The most distinctive residue of the site was a methionine on one of the target's helices, with a rim of arginines and a lysine around it. The target was an alpha/beta hydrolase from Pseudomonas, and the binder a 76-residue miniprotein. Every structure and binding outcome here was computed, a model's judgement of the interface with no measurement behind it.

Target sequence: MTLAWHLALLEPARVQALGALSVPFGGRPKRPAIEMMRTAYAGRFHYILYFQQPGLAEAELDADIGRSLRLLLGGLGGALLADKAADAKLFDGLTDLPLPAWCSPELFAVYARTFTGRGFYGALNWYRNFERNWQRTEPLAELQVRQPTLFLLGEHDPVGRFEAPTLARMAAKVPLLEQHLLPGCGHWLQSEDGPRVNTLLLDFLGRHYPAA

Starting binder: MKLKFVEEVTIPLSEYPGFAKAIAGINPDDDDFEELISDYLPLFYAAEDPNYVAEAVKLEVKDGIVYAKIKIYEIE

Here is the predicted structure of the unmutated complex.
């Protein structure tokens, strides 16, 4: 659950509208997500489970920052959806890829600078906080996001497959939800089709912050 | 996302040993039971094939066995 979704629940008077890309909100599950995933994916690979042990995914991802970025940007579906043994690595079975057509050398340089020197530790820690976040959000368990909300998802985003149950529940937890599925887009919407994302965001904001 | 109905089946929850263990001791008539089914069952189906979503429609107890009637959808 992202910071934006939690802020809308904690401070409803301070958040007049919400926009979210790729990461849906389906409320708080009755069990921690990691516990449920370990049960369902016993004997199988799941990238979130792979990310849990400190140092494990870093060893793979930090070994070649450029290759890791190319595969995450252009090969995410193959990395996440491949049927692999539970002890597999994220990129097992994959070969290196060129940059996707939407990723200019300038944009790639930004990604590369972000991860060079630091590695993937910071990004991976996002996944390592799911249980703590679940514990801390118990007071929010039954709340709805009442603000007007724009949610965008790419047609080919593998997160759409993994989060399909969450996506199906989102309308019940977000009564003023406006959703768009962007044709031809994967996970990296803002980079893959920035003009369309910007148009949708500006139109939405114009409807809910008209004084500008 | 669009969901295309594929089929409706009835299965014993014992076919999911980890799932049956996760819900052990929870009253099947409890609203929390249905929410747990709704959280877990899609994960088991996504683990087999992430193109499908399962939704629990009805839970039945027969001779001490919990059965789930489920709808299966394909993600378009």
């Amino acid at each position: 659950m992202t910071l934006a979704w939690h802020l809308a629940l904690l401070e409803p008077a301070r958040v007049q509208a919400l926009g979210a890309l790729s990461v849906p909100f389906g409320g708080r599950p009755k069990r921690p997500a990691i516990e449920m995933m370990r049960t369902a994916y016993a004997g199988r690979f799941h990238y979130i489970l792979y990310f849990q042990q400190p140092g494990l995914a870093e060893a793979e991802l930090d070994a070649d920052i450029g290759r890791s970025l190319r595969l995450l940007l252009g090969g995410l579906g193959g990395a996440l959806l491949a049927d692999k043994a539970a002890d597999a690595k994220l990129f097992d079975g994959l070969t290196d890829l060129p940059l996707p057509a939407w990723c200019s050398p300038e944009l790639f340089a930004v990604y590369a600078r972000t991860f060079t020197g630091r590695g993937f530790y910071g990004a991976l820690n996002w996944y390592r906080n799911f249980e703590r976040n679940w514990q801390r959000t118990e007071p929010l368990a039954e709340l709805q996001v009442r603000q007007p909300t724009l949610f965008l998802l790419g047609e080919h985003d593998p997160v759409g497959r993994f989060e399909a149950p969450t996506l199906a529940r989102m309308a019940a937890k977000v009564p003023l939800l406006e959703q768009h599925l962007l044709p031809g887009c994967g996970h990296w919407l803002q980079s893959e089709d920035g003009p369309r994302v910007n148009t949708l965001l500006l139109d939405f904001l114009g409807r809910h912050y008209p004084a500008a | 996302m669009k969901l295309k109905f594929v089929e409706e089946v009835t299965i014993p929850l014992s076919e999911y040993p980890g799932f049956a263990k996760a819900i052990a001791g929870i009253n099947p008539d409890d609203d929390d039971f249905e929410e747990l089914i709704s959280d877990y069952l899609p994960l088991f189906y996504a683990a087999e094939d992430p193109n499908y979503v399962a939704e629990a429609v009805k839970l039945e107890v027969k001779d001490g066995i919990v059965y789930a009637k489920i709808k299966i959808y394909e993600i378009e």

The binder laid its second helix across that methionine, M36, and the neighbouring T39, A40 and Y41. One end of the helix met the target's K30 and R31, while the other, with the loop and strands beyond it, approached R161, A164 and P165.

The first mutant combined Y40W, F44H and I75Q. Binder Y40 had rested on the target's M36 and T39, F44 on T39 and A40, and I75 on R161. The model said these edits greatly weakened the interface, and it could not place the binder reliably. Extra bulk at 40 or polarity at the other two positions could have been responsible.

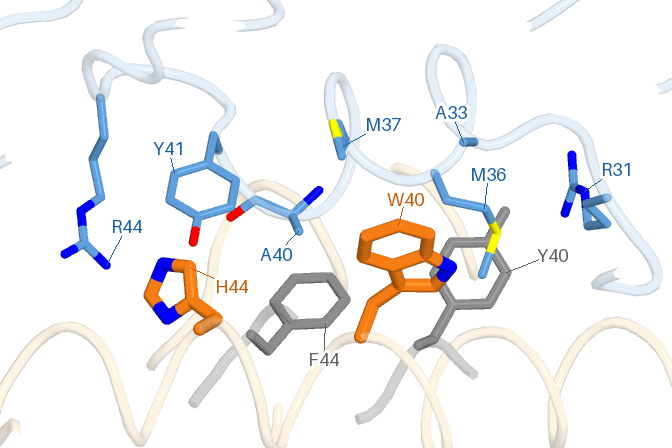
Y40W and F44H near target M36, A40 and Y41, with old side chains gray, new ones orange and target residues blue. These views use one predicted model apiece and draw its polar contacts as dashes; a bond that most other predictions lack is treated as absent in the text.

Next came E35Y and I75G. Binder E35 had formed a salt bridge with target K30, and I75 had leaned on R161. As for this pair, the binder ended up with far worse predicted binding and no settled position. Tyrosine has no charge to offer a lysine and glycine no side chain to pack, so both flanks probably suffered.

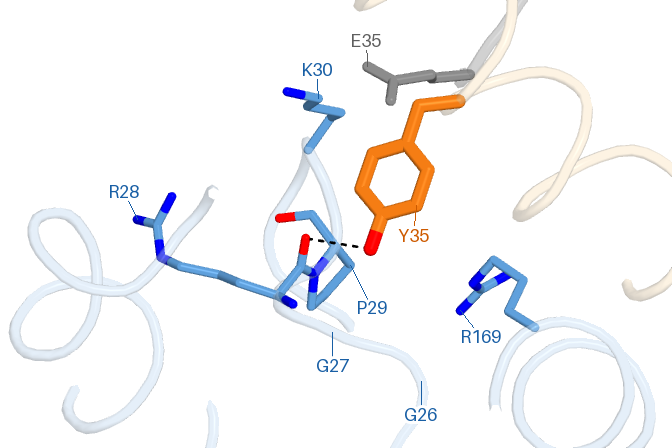
E35Y near target P29, K30 and R169.

L36W and P50Q replaced a leucine lying against the target's K30 and R31 and a loop proline touching its L81. One would expect this mutant to bind much more weakly than the working design, still the starting sequence. No trustworthy complex emerged; the indole may have been too large, or the loop too loose without proline.

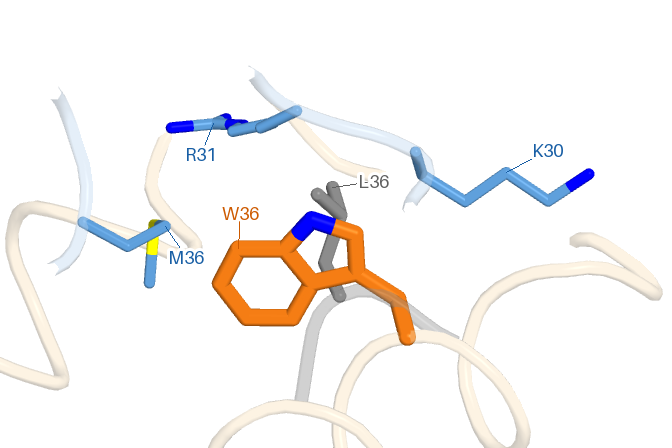
L36W near target K30, R31 and M36.

I26R and I75Y changed a loop residue that grazed target R31 and the isoleucine on R161. In simulations, the mutant was predicted to bind less favorably than the working design, in an uncertain orientation. An arginine beside R31 would invite repulsion, though the tyrosine could also have fitted poorly.

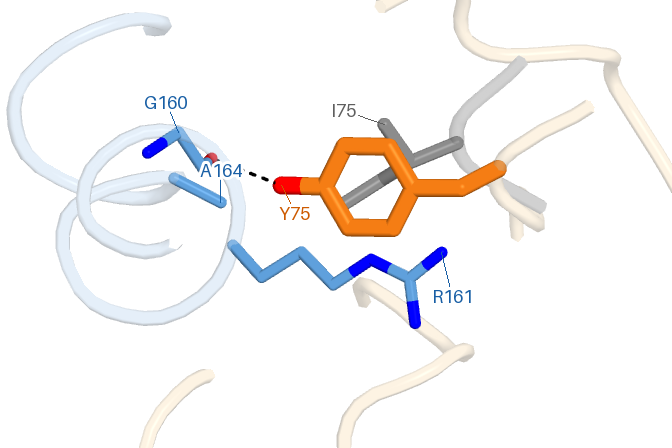
I75Y near target G160, R161 and A164.

D39N was paired with L43F. Binder D39 had packed against the target's P29 and M36, hydrogen-bonded to the K30 backbone and formed a salt bridge with R169; L43 had sat on M36. The model said the interface became much weaker and gave no dependable pose. Asparagine keeps aspartate's shape without its charge, so I suspected the lost salt bridge, although phenylalanine might have crowded the methionine.

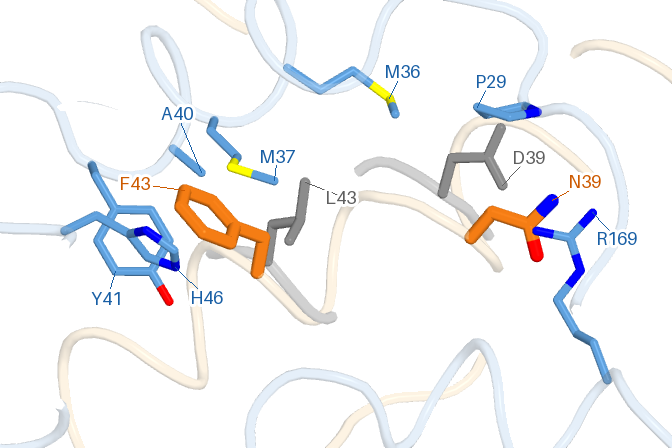
L43F and D39N, laid onto the earlier pose, near target M36, A40 and R169.

F19M and A46H altered a first-helix residue with no lasting target contact and an alanine that only brushed target Y41. Here the binder ended up with better predicted binding, and both edits entered the working design. Binder H46 hydrogen-bonded to the R161 backbone and packed against R161 and P165, while L43 gained the target's M37 and A40, and A47 also reached A40. M19 stayed out of contact, making histidine, with a ring that can both pack and hydrogen-bond, the likelier contributor.

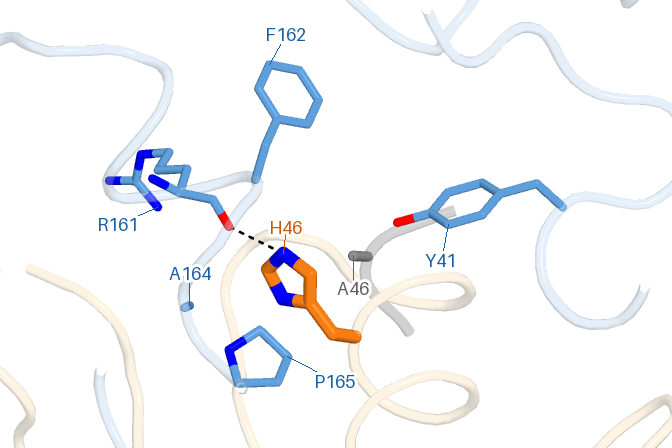
A46H near target R161, F162 and P165.

E35K, L36A and L43H followed. Binder E35 had paired with target K30 while lying near the like-charged E142, L36 had touched R31, and L43 had covered M36, M37 and A40. One would expect far weaker binding from this mutant, for which no convincing pose appeared. Each edit had a plausible cost: lysine facing lysine, a shortened side chain, and a polar ring on a greasy patch.

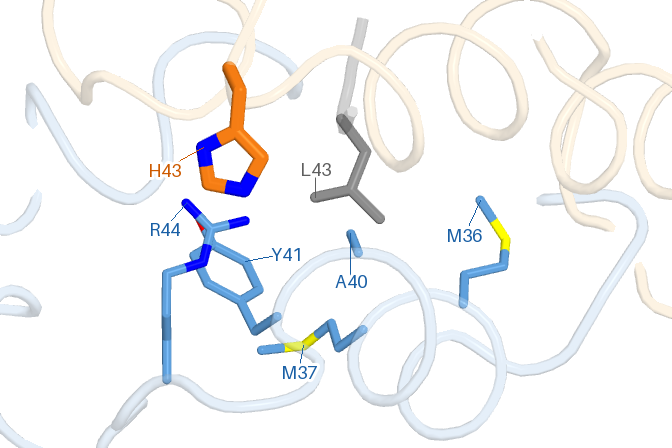
L43H, laid onto the earlier pose, near target M36, M37 and A40.

G18K, G25D and N51D replaced two glycines that made no consistent target contact and an asparagine hydrogen-bonded to target R161. In the simulated complex, the mutant was predicted to bind more favorably, and it became the working design. Binder K18 hydrogen-bonded to the target's A42 backbone, D25 formed a salt bridge with R31 and D51 one with R161, and the binder's A22 backbone gained a hydrogen bond to R31. Acids suit this arginine-rich rim, but the credit could not be divided among the edits.

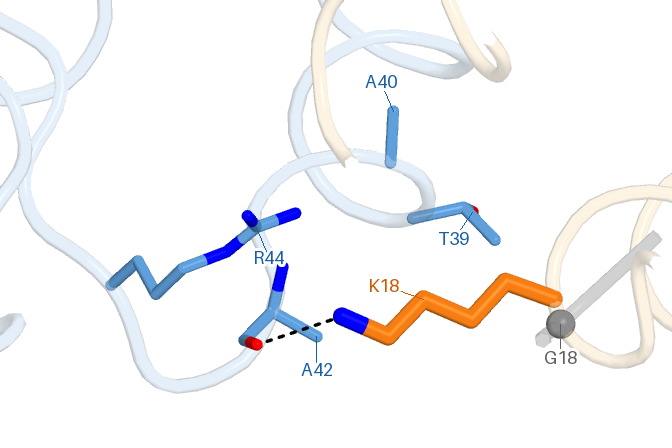
G18K near target T39, A40, A42 and R44.

P50M came with E74K. The backbone of binder P50 had by now been hydrogen-bonding to target R161, whereas E74 had no regular partner. The model said the pair weakened the interface. M50 kept the backbone bond and added packing on R161 and F162, and K74 remained uninvolved, but binder K2 lost target L181 and A22 lost R31. Perhaps the binder shifted, or the added positive charge was unwelcome near so basic a site.

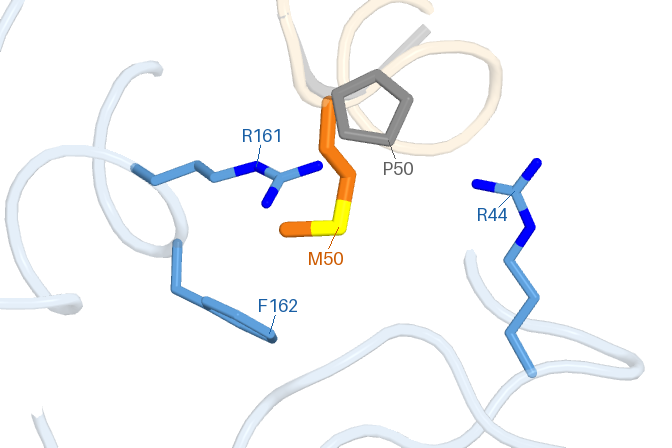
P50M near target R44, R161 and F162.

P50M was then combined with L36I, exchanging the proline bonded to target R161 and the leucine on K30 and R31. This binder ended up far worse in predicted binding, with no clear placement. Since the previous P50M mutant had still docked, suspicion fell on isoleucine, whose branch near the backbone suits a helix less well and changes its packing surface.

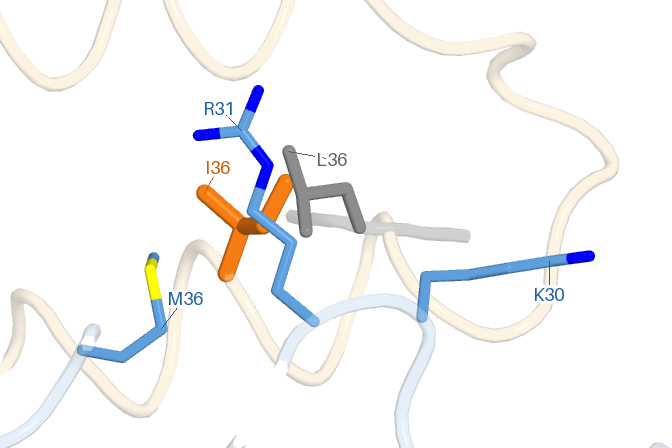
L36I, laid onto the earlier pose, near target K30, R31 and M36.

P42L and H46A changed a proline that skimmed target P165 and the histidine holding R161 and P165. One would expect the mutant to bind more weakly than the working design. Binder L42 packed on P165, but A46 merely brushed Y41. Elsewhere, binder Y40 and P50 picked up T39 and R161 respectively, while A22 lost R31 and D39 lost P29. The result supported a role for the histidine, without clearing the leucine.

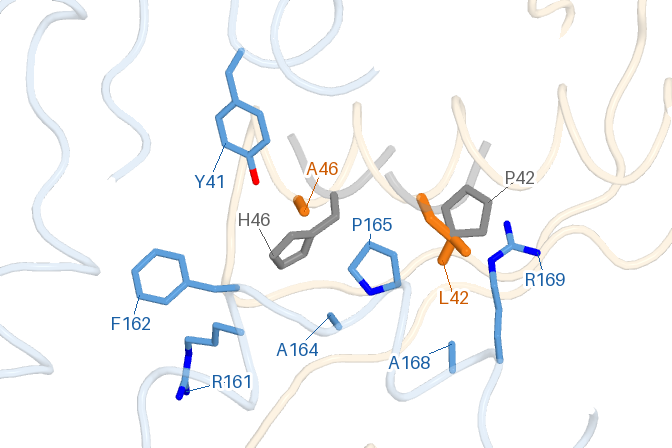
H46A and P42L near target Y41, R161 and P165.

Y40I and L43E altered the tyrosine on the target's R31 and M36 and the leucine on M36, M37 and A40. In simulations, this mutant had far less favorable computed binding and found no reliable pose. Burying a carboxylate against methionines is costly, and isoleucine probably could not cover what the ring had.

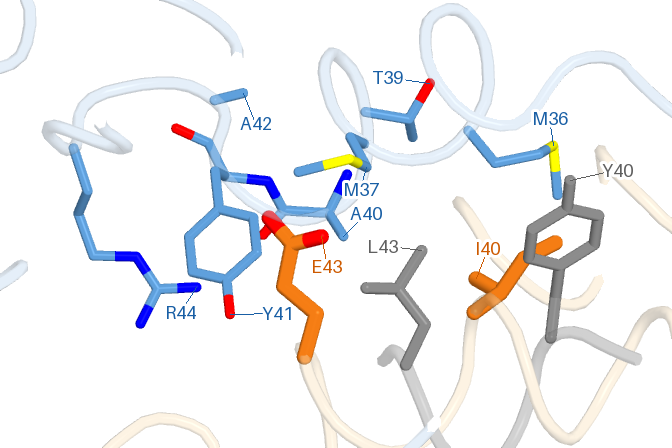
L43E and Y40I, laid onto the earlier pose, near target M36, M37 and A40.

K18N and Y40F exchanged the lysine bonded to the target's A42 backbone and the tyrosine on R31 and M36. The model said they left the interface about as strong as before, and the working design stood. Binder N18 hydrogen-bonded to the T39 backbone instead, and F40 kept the tyrosine's partners and added P29. Apparently the ring mattered more than its hydroxyl, and position 18 could use another hydrogen-bond donor.

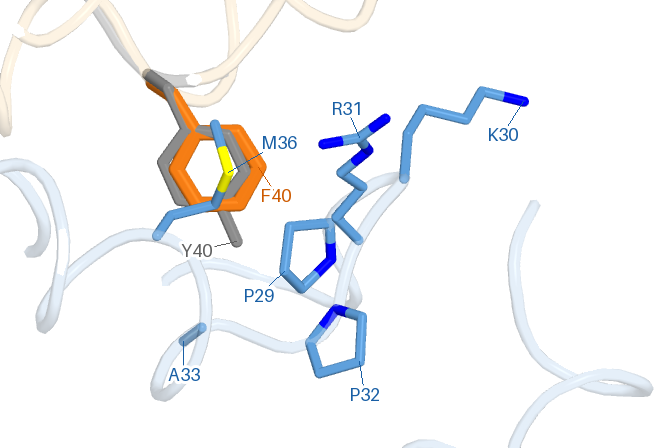
Y40F near target P29, R31 and M36.

H46V and D51W both concerned target R161, whose backbone the histidine had bound and whose charge the aspartate had met. With these edits, the binder ended up much worse in the prediction and could not be placed with confidence. Neither replacement could reproduce those polar interactions, which likely mattered more than any added hydrophobic surface.

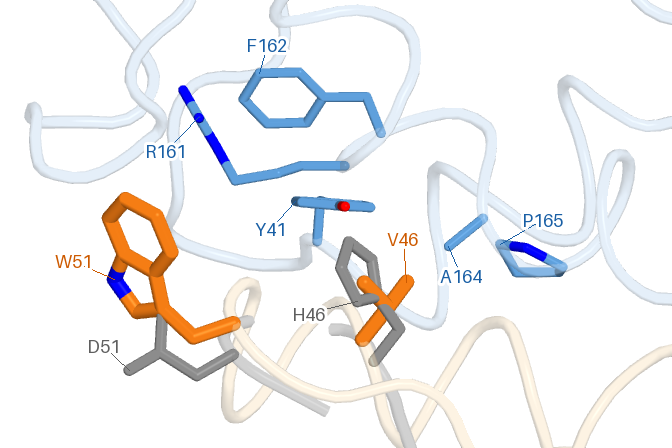
H46V and D51W near target R161, F162 and P165.

Y40H was joined by A47S. Binder Y40 had lain on the target's R31 and M36, and A47 had nestled against A40 and Y41, its backbone hydrogen-bonded to R44. One would expect much weaker binding here, and the pose was undetermined. Both edits put more polar groups against largely nonpolar surfaces, a plausible shared cause.

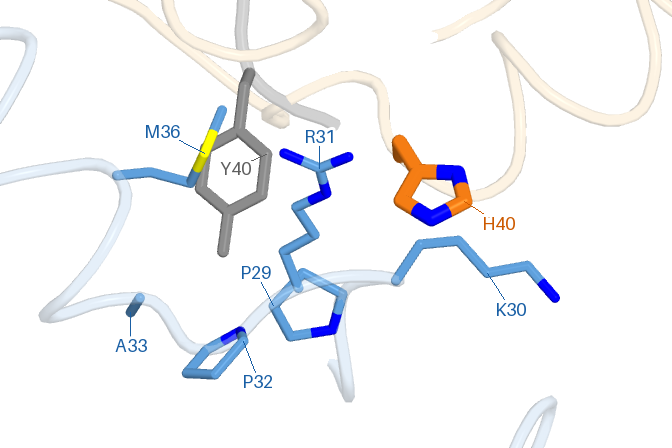
Y40H, laid onto the earlier pose, near target P29, R31 and M36.

I26V and F44I trimmed the isoleucine grazing target R31 and the phenylalanine on T39 and A40. In simulations, the mutant was predicted to bind more favorably, and it was adopted as the working design. Binder V26 still only grazed R31, and I44 touched just A40. However, binder K18 and Y40 now packed on T39, and K18 gained a hydrogen bond to the A40 backbone, although K2 lost target L181 and V53 lost P165. Removing the ring may have let its neighbours settle closer, though neither edit was tested alone.

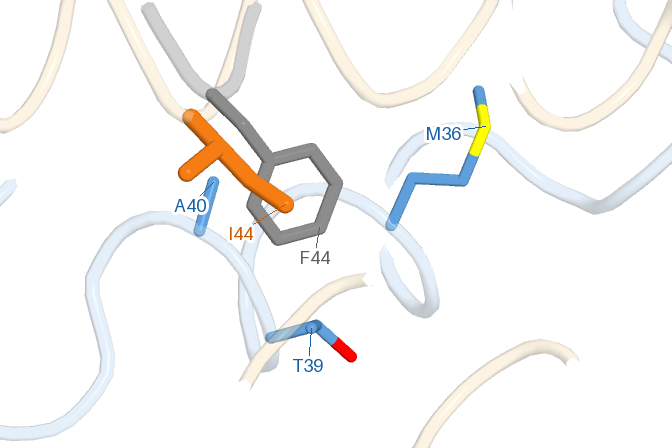
F44I near target M36, T39 and A40.

L36I and P50M were tried on this background, where the leucine still lay on target K30 and R31 and the proline only lightly touched R161. The model said they severely weakened the interface, again leaving no credible pose. The repeat fitted a need for leucine's shape at 36, although the two edits remained entangled.

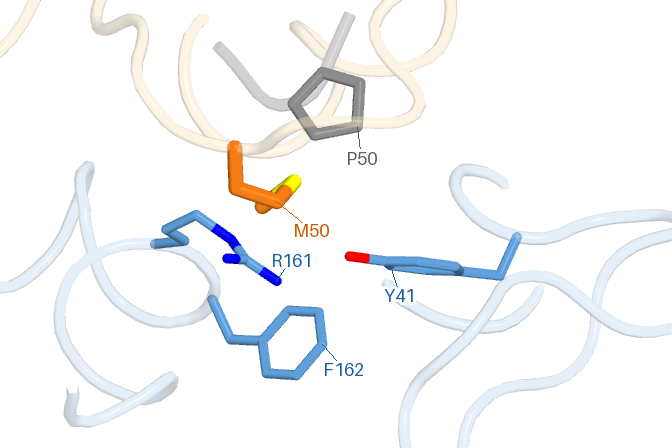
P50M near target Y41, R161 and F162.

A22D and D39F replaced the alanine whose backbone bound target R31 and the aspartate engaging P29, K30, M36 and R169. As for these edits, predicted binding ended up far worse, with no well-defined complex. Like asparagine earlier, phenylalanine could not form the R169 salt bridge, though the larger, charged residue at 22 might also have interfered.

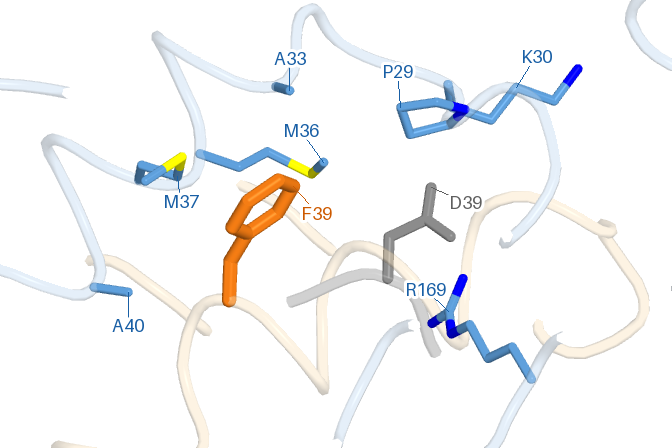
D39F, laid onto the earlier pose, near target P29, K30 and M36.

The best design overall was therefore the I26V and F44I mutant, which also carried G18K, F19M, G25D, A46H and N51D. It was predicted to bind far better than the start, with a confidently modelled interface, although the salt bridge from binder D25 was no longer evident.

Final binder: MKLKFVEEVTIPLSEYPKMAKAIADVNPDDDDFEELISDYLPLIYHAEDPDYVAEAVKLEVKDGIVYAKIKIYEIE

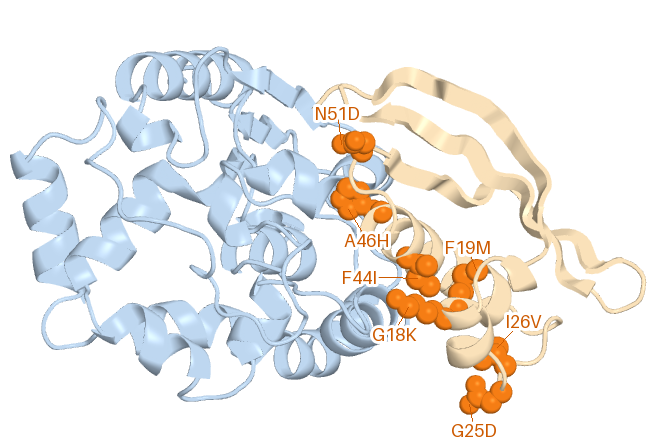
The whole final complex, with the target pale blue, the binder pale orange and side chains that differ from the start as orange spheres.

What the predictions favored against this target was a helix with a nonpolar centre and acidic flanks. In the centre, that meant binder L36 against target K30 and R31, tyrosine or phenylalanine at 40 over M36, L43 on M36 and A40, a compact isoleucine at 44, and alanine at 47 against A40 and Y41. On the flanks, binder D32 and E35 met target K30, D39 met R169, and D51 met R161. Histidine at 46 and a hydrogen-bond donor at 18 reached exposed target backbone, while binder M1, V53 and I75 packed around target A164.

The predictions disfavored mutants that removed those acids or the histidine, put more polar residues into the centre, changed the shape of L36, or replaced P50 or I75. Because edits always came in groups, these preferences were inferences about individual positions, strongest where several mutants agreed.